Design review of a minibinder against a cyanobacterial XisI family protein

The starting design is a helical minibinder of 65 residues that lies across helices and loops of its target, an element excision factor XisI family protein from Cyanophyceae. All structures and outcomes described here are computed, and none has been measured.

Target sequence: MESRYRYLNILETIIRDYYNWVNDANNDTDEYCLIIDRERGYFLLHSISWEGDRRYDRTMIFVRLKNDKIWIETDETKRGITPDLLQAGIPNTEIVLGFLPPSKRPLSDFALC

Starting design: GPYENFFRLEDDKLKNVIKAAVLSGMLAYLQEAAEYLSPEEKERFERISERVFRENPELRELAGV

The predicted pose of the binder on its target:
């Protein structure tokens, strides 16, 4: 059974929920950019903010489908996106903590690659 | 909400959440969120956390616990 479509839907729901959440708390100095490419399986939440004349440009979430697994490449949410994935029923063996160097990934029970 | 329900994941999945939190530097947030759980749920979270740290000394060192 094809899981790619199911995973794309789960990822889109999760990242849109985070986007809506940060926008509800927005204080006008921050702009949040939601970038979704379902064909390539890329899901990004990006922020642009100003502190006086200084501009900050950050990726908050970058998650992608790669080789039929969910790769968490960036996750700067306080809670972590991992609980959302597990609660949606995605097995730990299909999640990769891409933000970790390969040598540290075995400290988790998630996939190595 | 969907966020508090993850504390009710089965033990193996909650262990996965705790390990990911340690590895991403987010354990303190998880512990703070756990303060809003019922006493029984908080005790379960703490018991499972201690088991993770007992079974994974390197994660204990990373977490500072």
């Amino acid at each position: 059974m094809e899981s790619r479509y199911r995973y794309l839907n789960i990822l889109e729901t999760i990242i849109r929920d985070y986007y809506n959440w940060v926008n509800d708390a927005n204080n006008d100095t921050d702009e949040y950019c939601l970038i979704i490419d379902r064909e390539r399986g890329y899901f990004l939440l990006h922020s642009i903010s100003w502190e006086g004349d200084r501009r900050y440009d950050r990726t908050m979430i970058f998650v992608r489908l790669k080789n039929d697994k969910i790769w968490i490449e960036t996750d700067e949410t306080k809670r972590g996106i991992t609980p959302d994935l597990l609660q949606a029923g995605i097995p730990n063996t299909e999640i990769v903590l891409g933000f970790l160097p390969p040598s540290k990934r075995p400290l988790s029970d998630f996939a190595l690659c | 909400g969907p966020y508090e329900n993850f504390f009710r994941l089965e033990d193996d999945k909650l262990k996965n959440v705790i390990k990911a939190a340690v590895l991403s530097g987010m354990l303190a947030y998880l512990q703070e969120a756990a303060e809003y759980l019922s006493p029984e749920e908080k005790e379960r979270f703490e018991r499972i956390s201690e088991r993770v740290f007992r079974e994974n000394p390197e994660l204990r060192e990373l977490a500072g616990v």

At the binder's N-terminal end, the P2 backbone hydrogen-bonds to target R79, Y3 rests against that same arginine, and F6 and L9 meet target P83 and L86. Helix 2 crosses the site: N16 touches target N92 and F110, V17 touches P83, K19 forms a salt bridge with D109, A20 meets T82 and F110, L23 sits among L100, L107 and S108, and S24 lies against F99. On helix 3, M26 reaches target K78 and Y29 reaches K78 and R79. On helix 5, E58 and L59 cover target L107.

Each mutant is made from the working design, the best so far, and compared with it. All changes are to the binder.

The first mutant combines L9H and V17D, and the calculation strongly disfavors it. L9, in the loop after helix 1, and V17 supply nonpolar contact with target L86 and P83. The mutant has no reliable pose, so its contacts cannot be read. Burying a polar ring and a carboxylate against hydrocarbon is probably costly, though either change could be responsible.

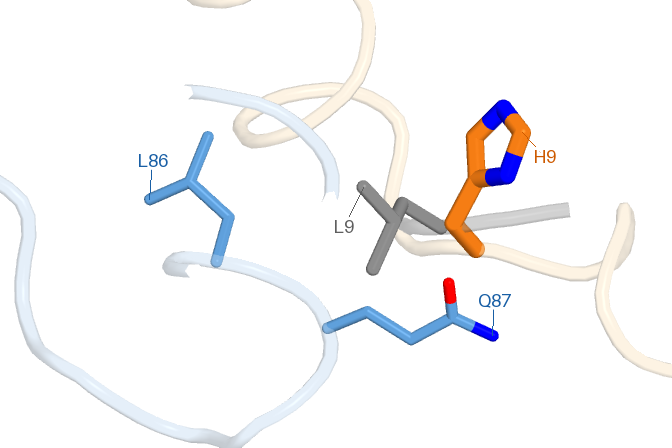
L9H near target L86 and Q87, with the mutant laid onto the earlier pose; in close-ups the old side chain is gray, the new one orange and the target blue. In every panel, a dashed line is a polar contact in that particular model; the text counts only contacts that most of the models share.

L59Q with L62K is also heavily disfavored. Binder L59 lies against target L107, which L62 only grazes, and with both replaced the binder cannot be placed with confidence. Polar side chains may remove a hydrophobic cover for L107, or they may unsettle helix 5 itself.

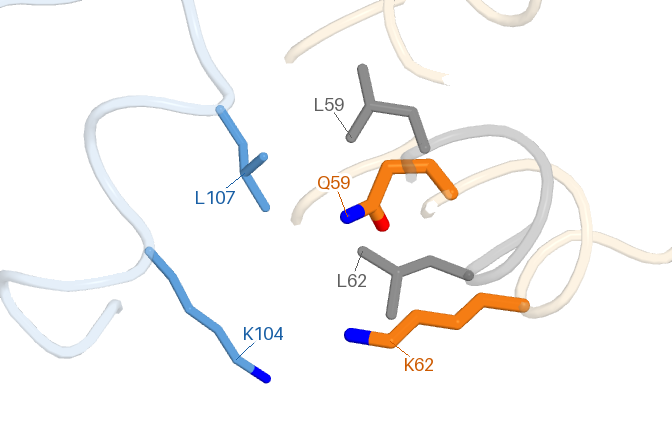
L59Q and L62K near target K104 and L107, with the mutant laid onto the earlier pose.

Pairing Y3A with L9Y gives a mutant disfavored by a wide margin. Alanine removes the ring that lies against target R79, while tyrosine puts a larger, more rigid group where leucine meets L86. No dependable pose emerges to show which matters more.

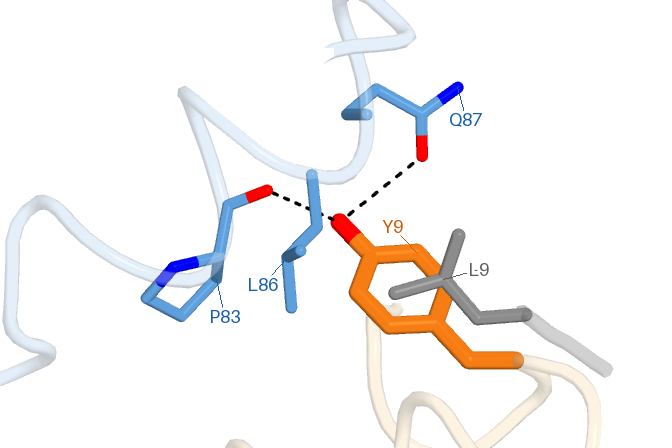
L9Y with target P83, L86 and Q87.

F6T together with S24G is favored by the calculation and becomes the working design. Threonine keeps phenylalanine's contact with target P83, while glycine leaves position 24 only brushing F99. Binder L9 now reaches P83 and K13 reaches L86, although the contacts of A20 with T82, M26 with K78 and Y29 with R79 disappear. The smaller side chains may let the binder settle differently against the target helix, but neither change can be credited alone.

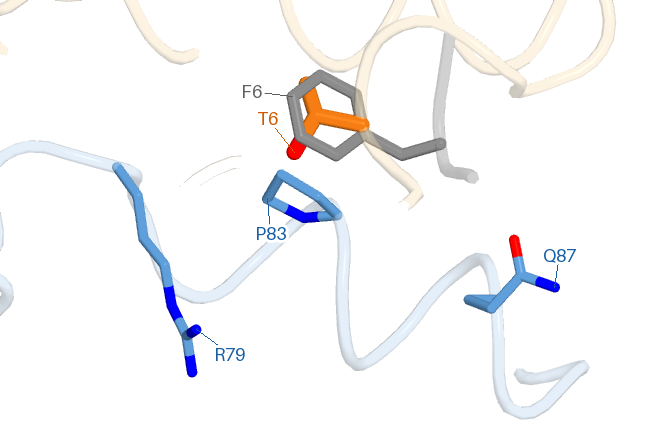
F6T with target R79, P83 and Q87.

Y29D leaves the calculation essentially indifferent, and the working design keeps tyrosine. Aspartate touches target K78 just as tyrosine does, without forming a salt bridge, and binder A20 loses contact with F110. The ring seems dispensable here, and an opposite charge beside the lysine brings no evident gain.

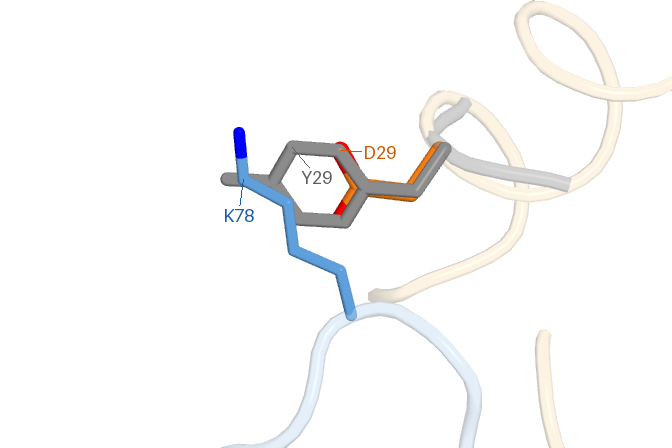
Y29D with target K78.

The calculation sharply disfavors V17R with L59K. These changes put long, positively charged side chains where valine meets target P83 and leucine meets L107, and no trustworthy pose results. Both positions have now been made polar in two strongly disfavored mutants. That suggests they need nonpolar side chains, although each change has come with a partner.

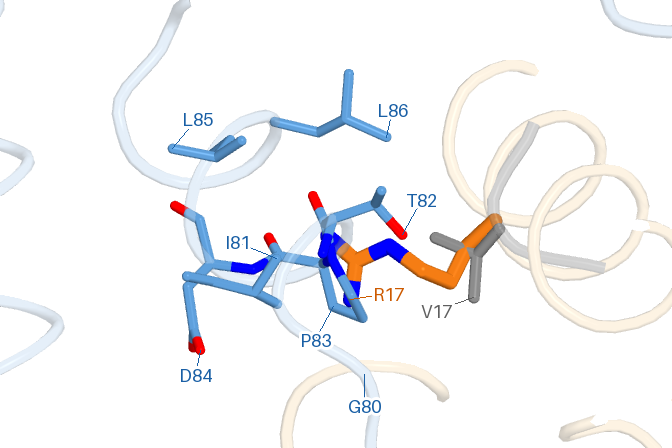
V17R beside the target stretch from G80 to L86, with the mutant laid onto the earlier pose.

Y3W plus L9I is strongly disfavored. Tryptophan makes no consistent target contact, whereas tyrosine rests on R79. Binder L9 touches target P83 and Q87 in the working design, but isoleucine retains only Q87. Both changes preserve chemical character, so shape is the likelier problem: a larger ring at one position and branching close to the backbone at the other.

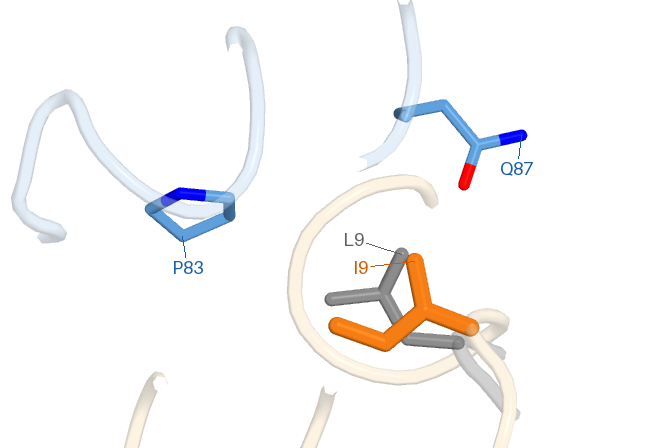
L9I with target P83 and Q87.

M26K, made alone, is favored and is carried forward. Methionine at this helix 3 position touches target E76 in the working design. Lysine instead lies against D75 and G80 and hydrogen-bonds to the backbone of D75 and T77, while binder A20 regains T82. The likely benefit is that a flexible chain ending in an ammonium group can satisfy backbone carbonyls in an acidic stretch of the target, which methionine cannot do.

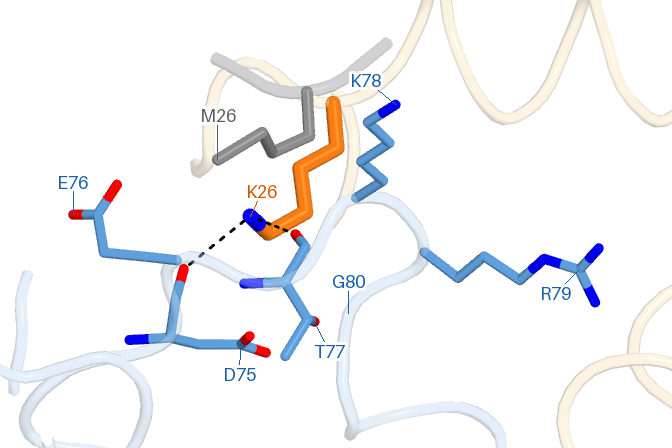
M26K with the target segment from D75 to G80.

For Y3S with G24F, the calculation is strongly unfavorable. Serine gives up the ring's packing on target R79 but makes a backbone hydrogen bond to it and another hydrogen bond to D84. Phenylalanine reaches target I72, D75, L97 and F99, where glycine hardly touches F99. These added contacts do not explain the result. The lost ring may matter, or bulk at position 24 may hinder the seating of helix 2.

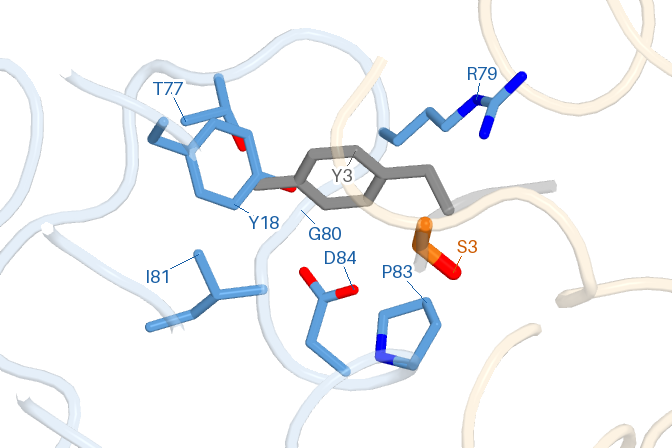
Y3S with nearby target residues, including R79, P83 and D84.

L9I returns alongside L23V, and this mutant is far less favored than the working design. Isoleucine touches target Q87, as leucine does at this stage. Valine keeps L100 and L107 but no longer reaches S108, and binder N16 picks up N92. A shorter side chain that is less suited to a helix may fill the site at position 23 poorly, but L9I also appears in an earlier disfavored pair and could contribute.

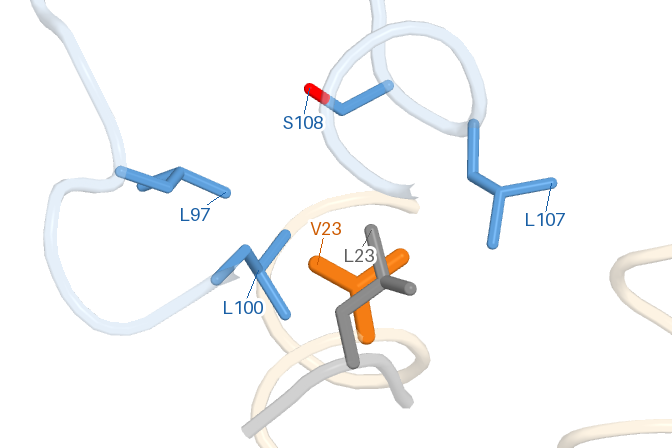
L23V with target L97, L100, L107 and S108.

T6Q with L9R is disfavored. Threonine's contact with target P83 and leucine's with Q87 both vanish, and neither new side chain finds a lasting partner. Binder Y3 also leaves R79. New contacts of binder N16 with N92, L23 with L97 and Y29 with R79 apparently do not compensate for the loosening around helix 1.

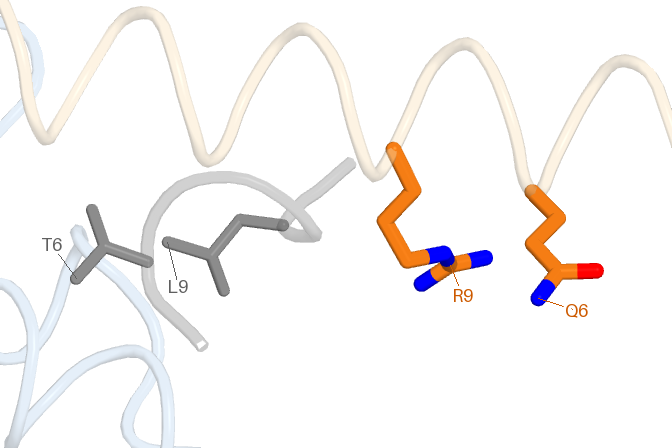
T6Q and L9R, with the old binder laid onto the new pose and no target residue close enough to be drawn.

Combining K13W and Y29Q produces a heavily disfavored mutant. Binder K13 rests against target L86 and Y29 against K78, and after the changes the pose is too uncertain to interpret. Since position 29 accepts aspartate, the bulky tryptophan is the more natural suspect, though it is not tested alone.

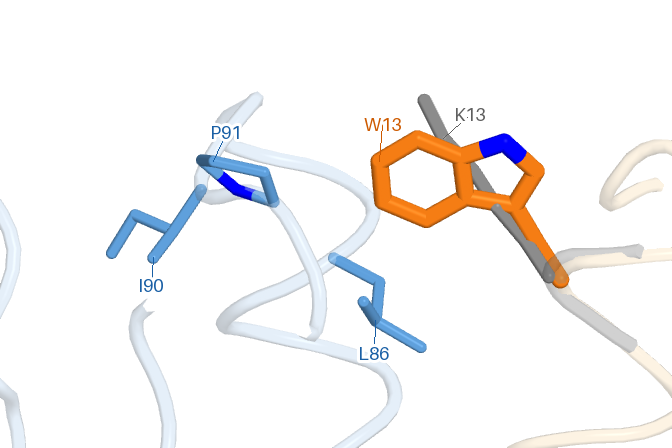
K13W with target L86, I90 and P91.

The single change K26H is disfavored, so lysine stays. Histidine preserves the hydrogen bonds to the backbone of target D75 and T77, still touches D75 and G80, and adds K78 and R79. Binder Y29 also gains R79, so lost contacts cannot account for the outcome. Lysine's advantage over both histidine and methionine may lie in its dependable positive charge near D75 and E76.

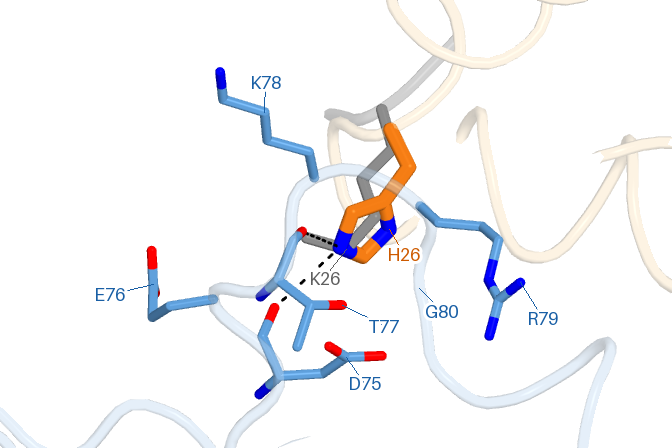
K26H with the target segment from D75 to G80.

The calculation favors Y3F with N5M, and both enter the working design. Phenylalanine stays against target R79, so that contact does not need tyrosine's hydroxyl. Asparagine at position 5 scarcely reaches Q87, whereas methionine lies along P83, D84 and Q87. Binder A20 loses T82. Fuller coverage of the target helix is a plausible source of the gain, although the two changes are not separated.

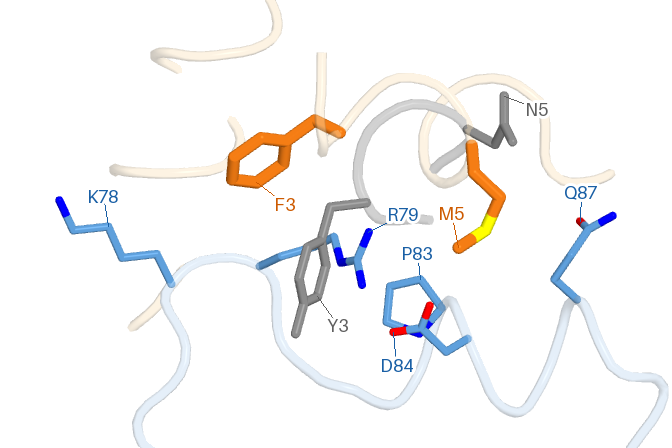
Y3F and N5M with target K78, R79, P83, D84 and Q87, with the old binder laid onto the new pose.

F3G paired with E58L comes out disfavored. Glycine retains only a glancing contact with target R79. Leucine at position 58 touches L107 as glutamate does, but neighboring L59 loses its own contact with L107. Binder A20 gains T82 and Y29 gains R79. The missing ring, glycine's flexibility in helix 1 and the rearrangement at helix 5 could each contribute.

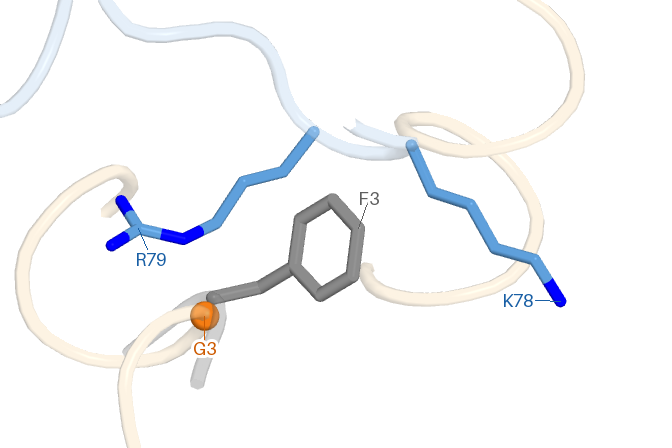
F3G with target K78 and R79.

N16L with E41A is favored, giving a new working design. Asparagine at position 16 touches only target F110 at this stage, while leucine spans L86, N92, D109 and F110. Binder K19 gains S108 and A20 loses F110. Position 41, on helix 4, has no stable target contact before or after. Leucine filling a partly hydrophobic site is the visible explanation, but alanine could also help through the binder's own fold.

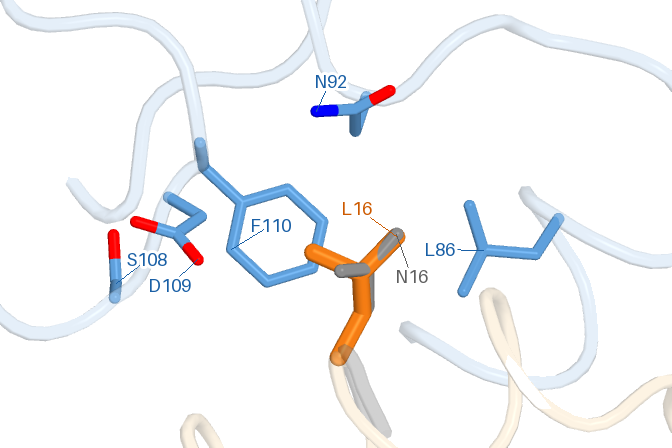
N16L with target L86, N92, S108, D109 and F110.

L16S with G24I is disfavored by a large margin. Serine hydrogen-bonds to target N92 and D109 but gives up leucine's contacts with L86 and F110. Isoleucine rests against F99, which glycine only skims, and binder K26 loses its packing against D75 and G80. Small polar contacts may be a poor exchange for hydrophobic cover, and added bulk at position 24 may displace the neighboring lysine.

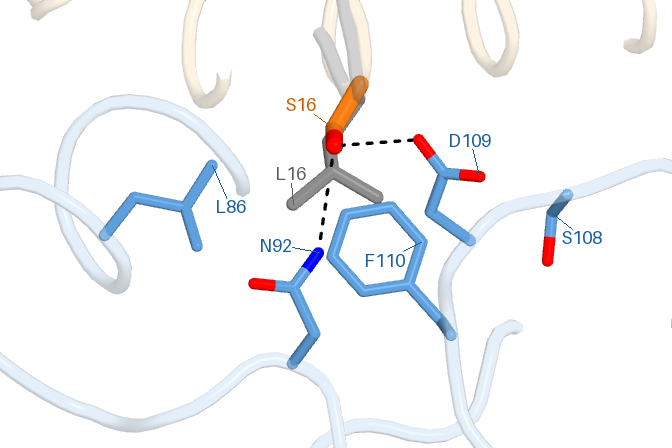
L16S with target L86, N92, S108, D109 and F110.

The best design overall carries Y3F, N5M, F6T, N16L, S24G, M26K and E41A. The calculation favors it far above the starting design and predicts its interface with confidence.

Final design: GPFEMTFRLEDDKLKLVIKAAVLGGKLAYLQEAAEYLSPEAKERFERISERVFRENPELRELAGV

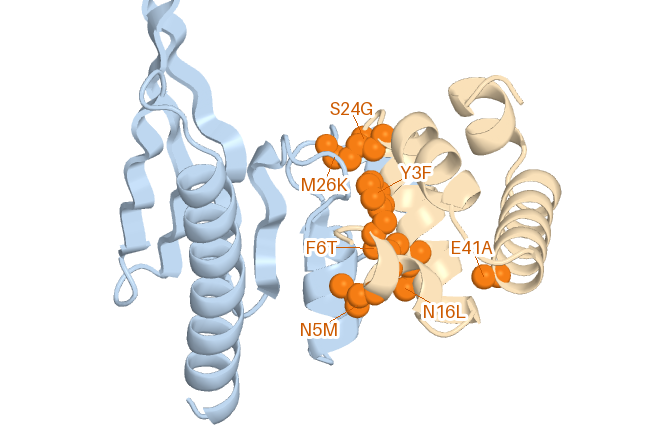
The whole final complex, with the target pale blue, the binder pale orange and the side chains that differ from the start shown as orange spheres.

Against this target, the predictions favor well-fitted nonpolar contact along the surface from P83 to Q87 and around L100, L107 and F110. Binder M5, T6, L9 and V17 cover the first region, with K13 against L86. L16 links L86 to F110, L23 sits between L100 and L107, and L59 joins E58 over L107. Beside target R79, the favored designs keep a phenylalanine or tyrosine at position 3 and the P2 backbone hydrogen bond. They also keep the salt bridge from K19 to D109, which is never varied. The clearest individual preference is for lysine at position 26, reaching the backbone of target D75 and T77, while position 29 accepts either tyrosine or aspartate.

The predictions argue against polar or charged replacements at binder positions 17 and 59, replacing leucine at 9 or 16, shortening L23, and large side chains at 13 or 24, where glycine is carried forward. These cautions all come from paired changes, so they are less certain than the preference at position 26. Extra contacts and hydrogen bonds alone do not make a design more favored; side chains that match the shape and charge of each site appear to matter more.